# Nanobody design against a TFIIB-type zinc ribbon-containing protein

The target is a TFIIB-type zinc ribbon-containing protein from Methanomicrobia.

Target sequence: MEEDFSIEPDEKMIKVCPVCGNSDLYYEAGGYMGMVYHCKNCGYIGSLVVEANEEMIKKIKEDYRSEKDKKNE

Starting nanobody, numbered sequentially along the chain: QVQLVESGGGLVQAGGSLRLSCAASGYISDILPVGWFRQAPGKEREGVAAMYIKSGVALYADSVKGRFTISRDKGKNTVYLQMDSLKPEDTATYYCAAIRIDRGGGISEHWGQGTQVTVSS

Predicted structure:
């Protein structure tokens, strides 16, 4: 049980970039084809956004780092 | 070049189930997530579910949590969407999409052509 006066559980989901896991996103109404998000960190522009907790975000960032390391090889 | 082909759509009564498949071909080793989107006539396209290929993390829209399950065959280039307890509001064209990072660090989205799901009341 969460006994502290914490007002929210640690499992809170936040919206993050599906590419790099960064939360510095802004939303643009992309017209007829749906919602469009812009990531200020990696430059992703697209319709996909993910809701993730801290553990999921860590894994998303690890996947991104792994793919970037392949490109540098 | 990545190609995505969806299959498994159809007509089903409310409360029923369908299993969609997204078969990927071409240069797929650089794909980060694979996801499902849907668009109903007169509505904006919305995200449904996504899976990260390396970590296996699966994510869902609130409207489908507990009813839809994204999965994949580890040895195959196929991602599935199991859709249970279907509702008329799930009626839409369902698209598979993938994001990859190319050799120059560029980010690209790749989309299938879509498969129709119709849920009758």
């Amino acid at each position: 049980m969460e006994e502290d006066f914490s007002i929210e559980p640690d499992e809170k989901m936040i919206k993050v970039c599906p590419v790099c896991g960064n939360s510095d996103l802004y939303y643009e109404a992309g017209g007829y084809m749906g919602m469009v998000y812009h990531c200020k960190n990696c430059g992703y522009i697209g319709s996909l956004v993910v809701e993730a907790n801290e553990e999921m975000i860590k894994k998303i960032k690890e996947d991104y780092r792994s793919e970037k390391d392949k490109k540098n090889e | 070049q990545v190609q995505l082909v969806e299959s498994g759509g159809g007509l089903v009564q409310a409360g029923g189930s369908l299993r969609l498949s997204c078969a990927a071909s071409g240069y797929i080793s650089d794909i980060l997530p694979v996801g499902w989107f849907r668009q109903a006539p007169g509505k904006e396209r919305e995200g449904v579910a996504a899976m990260y290929i390396k970590s296996g993390v699966a994510l869902y829209a609130d409207s489908v949590k507990g009813r839809f399950t994204i999965s994949r065959d580890k040895g195959k280039n196929t991602v599935y969407l199991q859709m249970d307890s279907l509702k008329p509001e799930d009626t839409a064209t369902y698209y598979c999409a993938a994001i990859r990072i190319d050799r120059g660090g560029g980010i690209s989205e790749h989309w299938g052509q879509g498969t129709q799901v119709t849920v009758s009341s």

All structures here are computed, and calculation rather than experiment decides whether a mutation strengthens, weakens or maintains binding.

## CDR1 and CDR2 along the target helix

Trial 1 combines D30→P, L32→M, Y52→I and L59→V in the nanobody, and predicted affinity is lower. The variant has no reliable docked model. In the parent, binder L32 rests on target V19, D63 and E67, binder Y52 hydrogen-bonds to the backbone of target P18, and binder L59 covers target V50 and M56. Several contacts are at risk together, so no single mutation can be blamed.

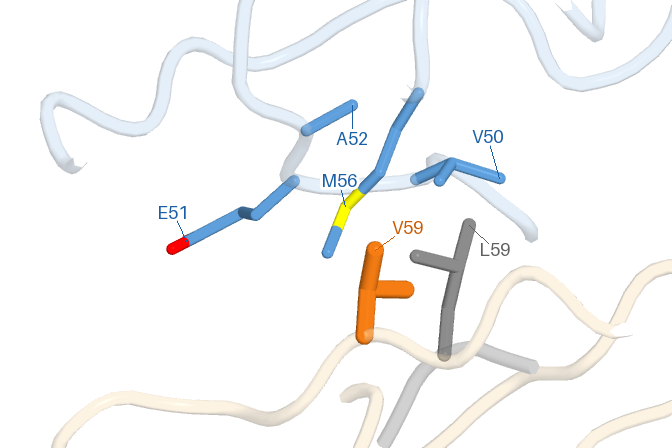
Binder L59→V near target V50, E51, A52 and M56, with the old side chain gray, the new one orange and target residues blue. Dashes in these pictures mark polar contacts in a single prediction; only those that persist from model to model count as bonds in the text.

Trial 2 makes D30→K in CDR1, which is expected to enhance affinity. The aspartate forms a salt bridge with target K71 but sits close to the like-charged E67. The lysine instead hydrogen-bonds to the E67 backbone and lies against target K70. Relief of that repulsion probably outweighs losing the salt bridge and some CDR3 contacts with target V19 and K71. This variant becomes the parent.

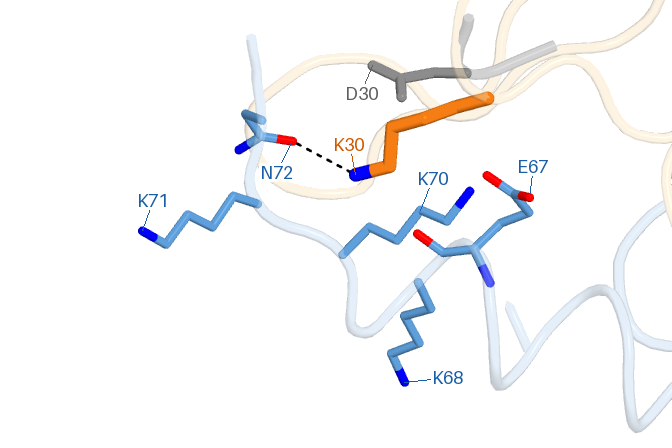
Binder D30→K beside target E67, K70 and K71.

## CDR3 and its CDR2 neighbors

Trial 3 introduces Y52→Q, I99→L, I101→W and R103→T, and is expected to be a much weaker binder. The calculation cannot place it with confidence. The parent's Y52 ring covers target P18 and I60, while its I101 fits against target Y64, E67 and K68. Losing the ring or crowding the helix with tryptophan could each be costly, but the effects cannot be separated.

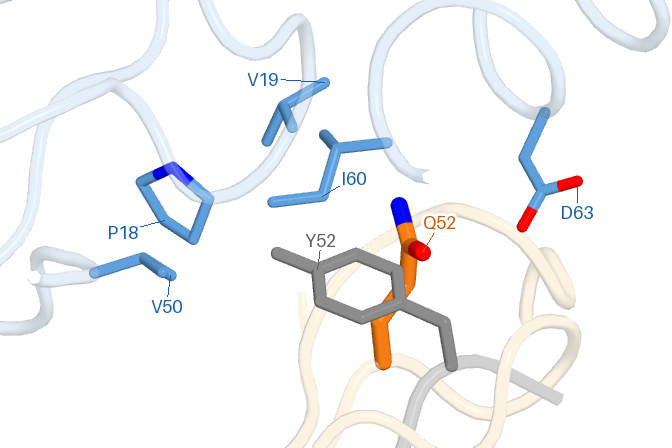
Binder Y52→Q near target P18, V19, I60 and D63.

Trial 4 pairs V57→L in CDR2 with I99→V in CDR3, and the calculation favors it. Leucine keeps valine's contacts with target M56 and K59 and also reaches I60, plausibly burying more nonpolar helix surface. The smaller V99 retains target Y44 but lets go of P18 and L48. Meanwhile, binder E109 gains contact with target G46 and a hydrogen bond to the L48 backbone. Either mutation could be responsible, and both are carried forward.

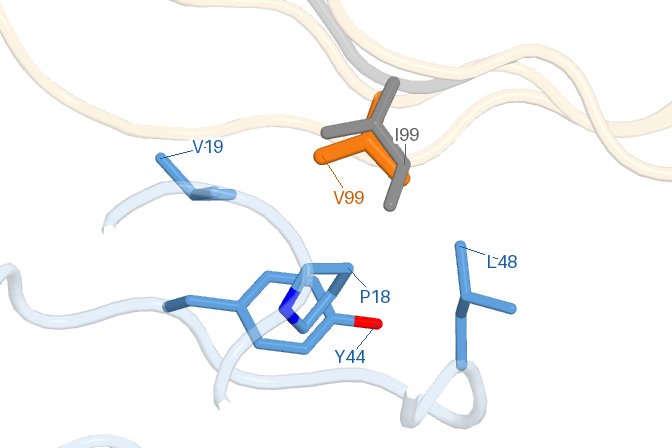
Binder I99→V near target P18, V19, Y44 and L48.

Trial 5 brings K54→R, L57→V, V99→F and I101→L, and predicted affinity falls sharply. R54 gains a salt bridge to target E67 and F99 reaches target L48, but V57 gives up target M56 and I60. Binder E109 also loses its hydrogen bonds to target Y44 and the S47 backbone, perhaps displaced by the bulky phenylalanine. The new contacts apparently cannot compensate, and the parent stays.

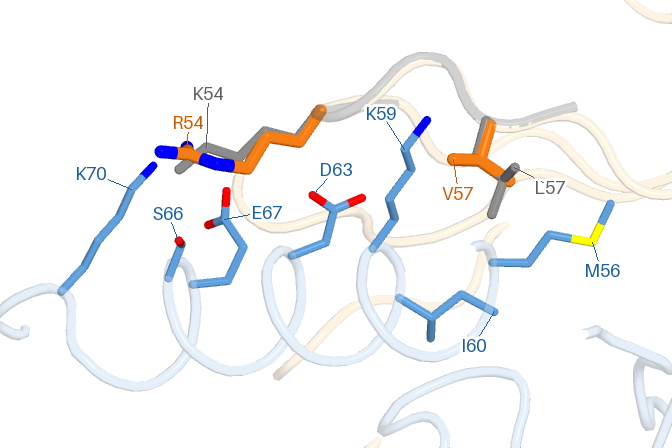
Binder K54→R and L57→V along target M56, K59, I60, D63, S66 and E67.

## CDR2 and the helix from M56 to K70

Trial 6 tests I28→V with K54→I, a pair expected to reduce affinity. Neither residue at binder position 28 makes lasting contact with the target. The parent's K54 hydrogen-bonds to target S66, although it lies near the like-charged K70. I54 sheds both interactions, resting on target D63 and E67 with a backbone hydrogen bond to D63. Binder I101 also loses target K68.

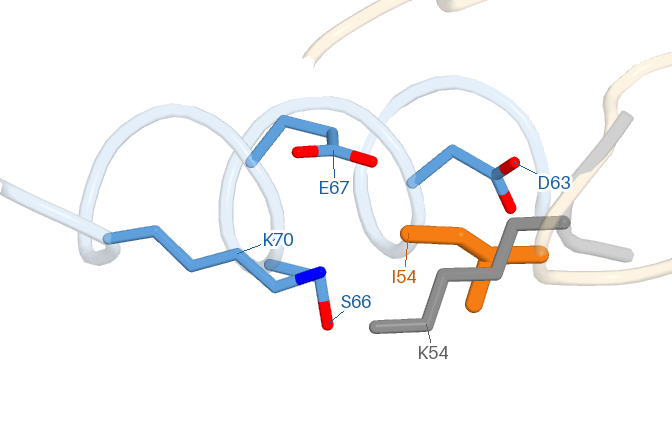
Binder K54→I beside target D63, S66, E67 and K70.

Trial 7 changes only L57→P, and the calculation strongly disfavors it. No dependable pose emerges. Proline cannot match leucine's reach across target M56, K59 and I60, and its rigid backbone may also distort CDR2.

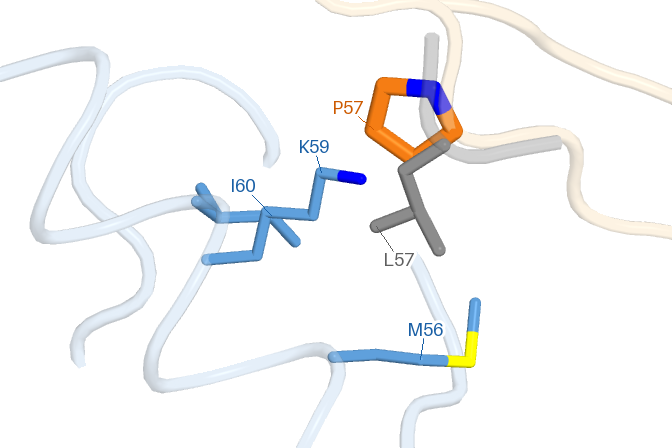
Binder L57→P facing target M56, K59 and I60.

Trial 8 combines L32→D, Y52→G, L57→I and I101→E, and predicted affinity is far lower. The model gives no trustworthy docking arrangement. Two nonpolar side chains that lie against target Y64 and E67 become acids, which E67 would probably repel, and glycine removes the ring covering target P18 and I60. With so much changed, this says little about isoleucine at binder position 57.

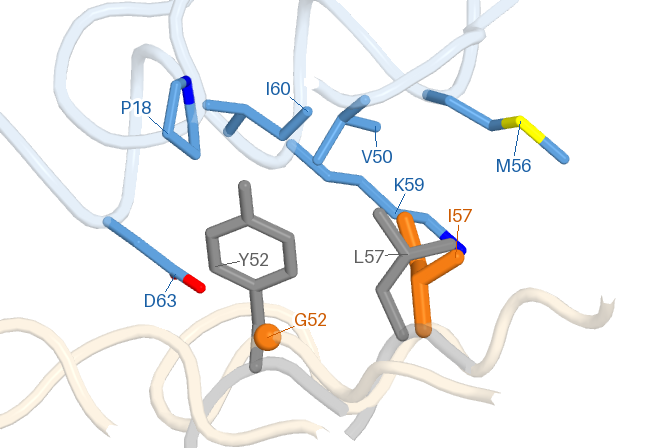
Binder L57→I and Y52→G, laid onto the parent's pose, near target P18, M56, K59 and I60.

Trial 9 takes K54→I alone, and it is expected to be a weaker binder. As in trial 6, I54 sits on target D63 and E67, the hydrogen bond to target S66 disappears, and binder I101 loses target K68. Binder E109 and W111 pick up target L48, but that seems insufficient. The isoleucine therefore carries a cost in this parent, even without I28→V.

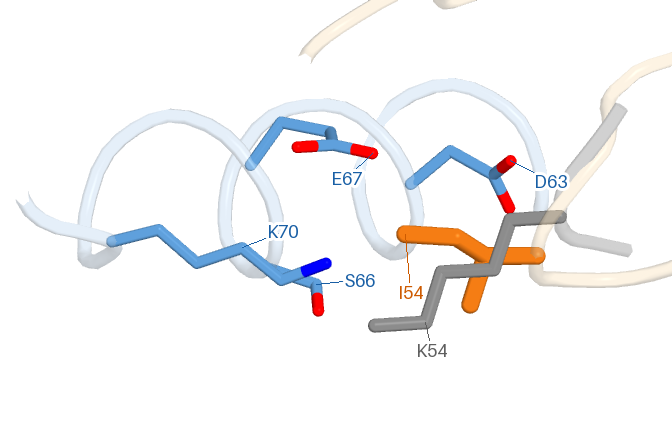
Binder K54→I near target D63, S66, E67 and K70.

Trial 10 makes Y52→F and S55→P, which together are expected to reduce affinity greatly. The variant cannot be docked convincingly. Phenylalanine lacks the hydroxyl that can bond to the target's P18 backbone. Proline has neither the hydroxyl nor the backbone NH of S55, which holds target D63 through both side chain and backbone. These polar anchors probably matter, though neither is tested alone.

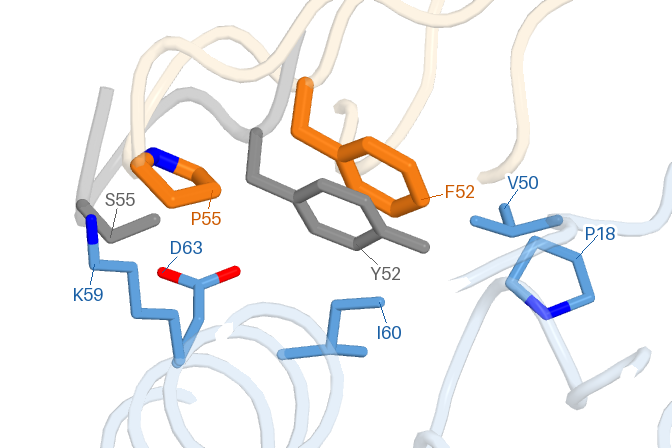
Binder Y52→F and S55→P near target P18, I60 and D63.

Trial 11 is L59→I in the binder's CDR2, and predicted affinity is essentially unchanged. Isoleucine covers target V50 and M56 just as leucine does, suggesting that this nonpolar patch accepts either shape. The parent keeps its leucine.

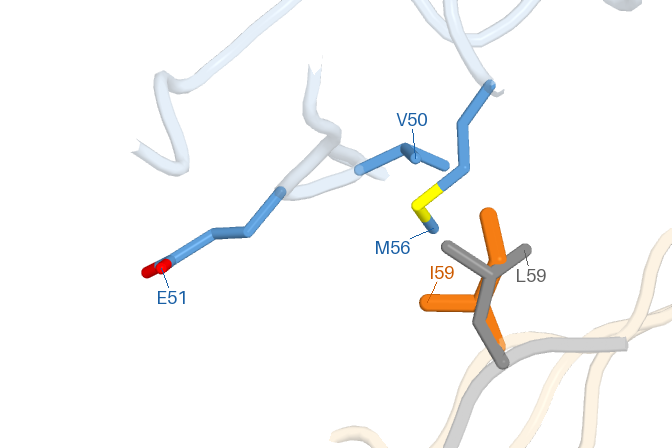
Binder L59→I against target V50, E51 and M56.

## The helix and the Y44–L48 segment

Trial 12 introduces Y27→R, P33→V, I53→M and K54→I, and is expected to be a stronger binder. R27 has no persistent target contact, V33 touches target L48 as proline did, and M53 only grazes target D63. I54 now lies across target D63, S66 and E67, and binder K30 gains a salt bridge to E67. Binder L32 and I101 lose target Y64 and K68, respectively.

Since K54→I alone is disfavored, the gain seems to depend on its companions, whose own contacts do little to explain it. All four mutations enter the parent.

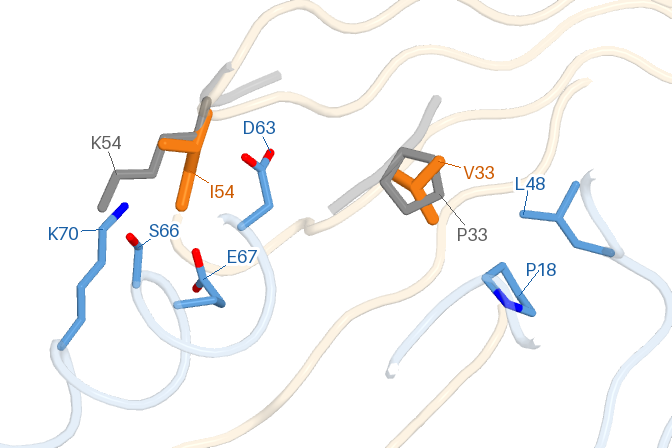
Binder K54→I and P33→V with target L48, D63, S66 and E67.

Trial 13 combines I31→V, L57→N, R103→I and E109→Q, and is heavily disfavored by the calculation. No credible complex is found. Asparagine puts a polar group where leucine covers target M56 and I60, and isoleucine cannot reproduce R103's hydrogen bond to the backbone of target E73. Glutamine removes the charge from E109, which bonds to target Y44 and the S47 and L48 backbone. Any of these could contribute.

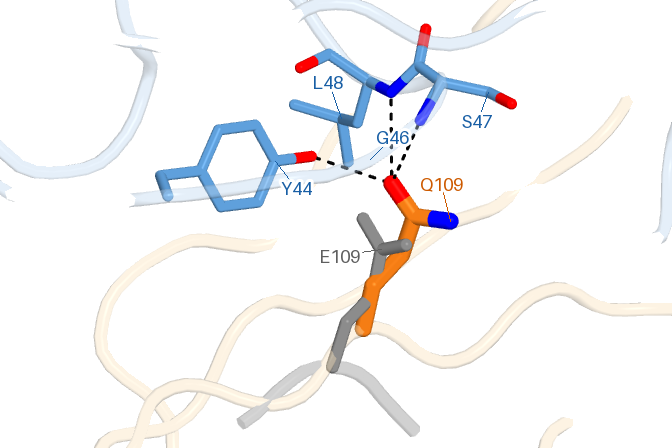
Binder E109→Q beside target Y44, G46, S47 and L48.

Trial 14 pairs L57→T with E109→R, and predicted affinity drops steeply. T57 touches only target K59. R109 lies along target Y44 to G46 and bonds to the I45 backbone, but loses all of glutamate's hydrogen bonds, as might be expected when an acceptor becomes a donor. Binder V33, F37 and V99 also lose target L48, S47 and Y44, respectively, so both sides of the interface appear to loosen.

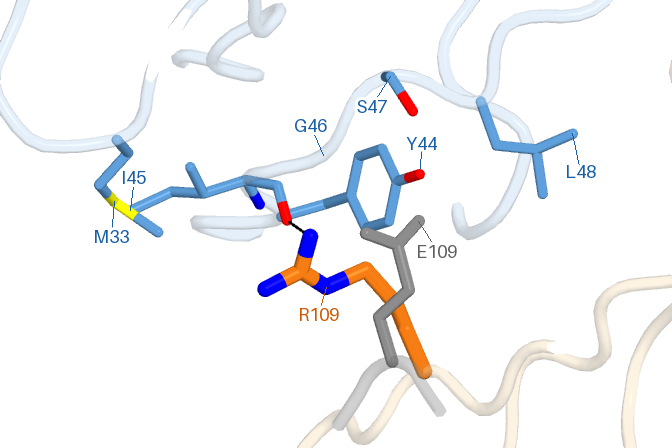
Binder E109→R near target Y44, I45, G46, S47 and L48.

Trial 15 makes the single mutation L57→K, which is expected to give a far weaker binder. Lysine merely brushes target M56 and K59 and misses I60. Binder V33 and F37 again lose target L48 and S47. A charged side chain seems a poor substitute on this largely nonpolar patch, especially next to the target's own K59.

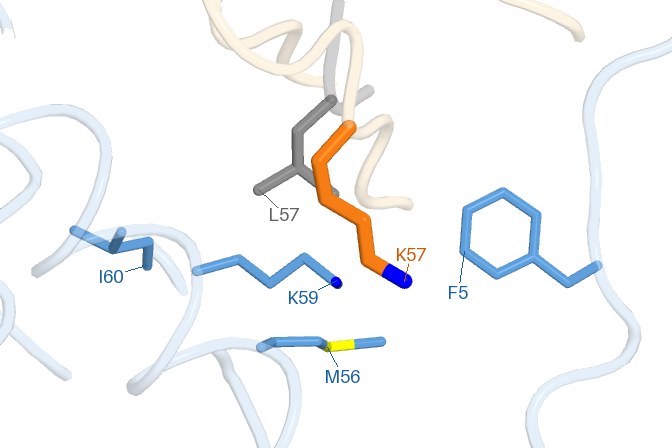
Binder L57→K facing target M56, K59 and I60.

Trial 16 tests S29→T, L32→S, I101→L and R103→F, and predicted affinity is much lower. Binder position 29 stays clear of the target. L101 adds target V19, and F103 trades the E73 backbone bond for contact with target Y64, E67, K68 and K71. However, S32 loses leucine's hold on target V19, D63 and E67, and binder K30 comes away from E67. The extra CDR3 packing apparently cannot replace CDR1's grip.

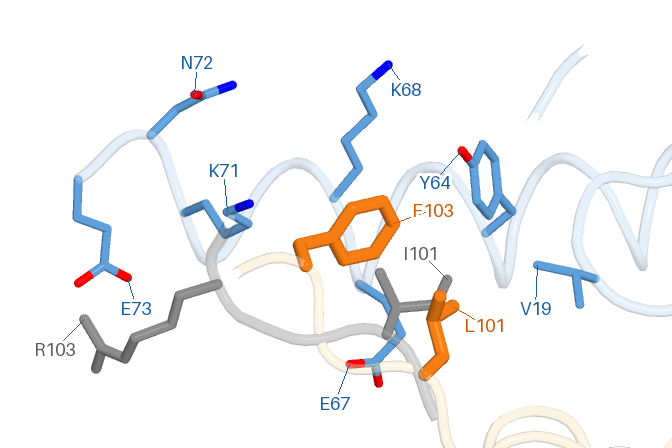
Binder I101→L and R103→F near target V19, Y64, E67, K68, K71 and E73.

Trial 17 makes K30→D, L57→V, V99→I and E109→M, and is expected to reduce affinity substantially. D30 regains the salt bridge to target K71 along with the clash of charges at E67. V57 contacts only target K59, and I99 moves from target Y44 to P18 and V19. M109 touches target L48 but replaces none of glutamate's hydrogen bonds. Each loss may contribute, and the parent stands.

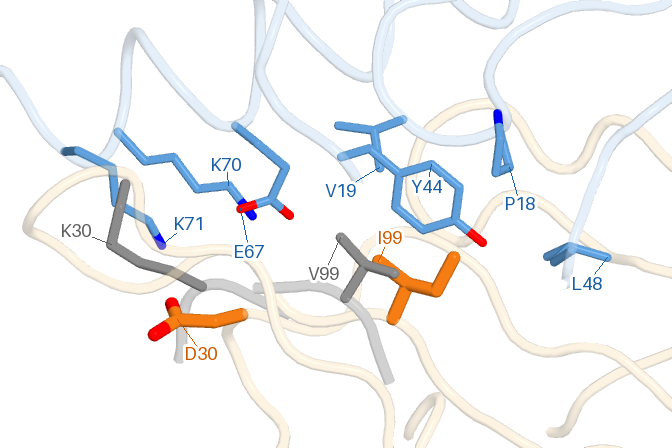
Binder K30→D and V99→I with target P18, V19, Y44, E67 and K71.

## The whole interface

The best design overall comes from trial 12 and carries Y27→R, D30→K, P33→V, I53→M, K54→I, V57→L and I99→V. Its predicted affinity is far higher than the starting nanobody's, and its interface is modelled with moderate confidence.

Final sequence: QVQLVESGGGLVQAGGSLRLSCAASGRISKILVVGWFRQAPGKEREGVAAMYMISGLALYADSVKGRFTISRDKGKNTVYLQMDSLKPEDTATYYCAAVRIDRGGGISEHWGQGTQVTVSS

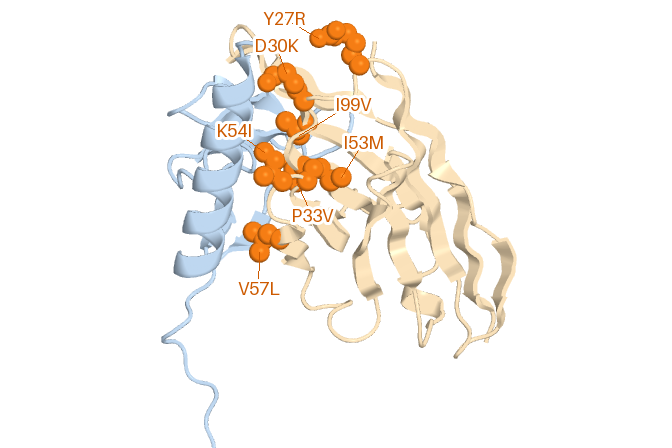
The final complex, with the target pale blue, the binder pale orange and side chains that differ from the start as orange spheres.

On the target helix, the predictions favor leucine at binder position 57, covering M56, K59 and I60, and lysine rather than aspartate at position 30, near E67. These positions have the clearest support from single mutations. Binder position 59 accepts leucine or isoleucine beside target M56. Isoleucine at position 54 is favored only in combination, so it should not be transferred alone.

Evidence for the other contacts comes from grouped mutations and is less certain. The predictions favor keeping binder Y52 against target P18 and I60, binder S55 bonded to target D63, and nonpolar L32 and I101 against the helix. Around target Y44 to L48, they favor glutamate at binder position 109 as a hydrogen-bond acceptor, with compact nonpolar V99 and I107 against Y44.

The changes to avoid, by these predictions, are proline or lysine at binder position 57 and, more tentatively, shorter or polar residues there, acids facing target E67, and loss of the hydrogen bonds made by binder Y52, S55 and E109.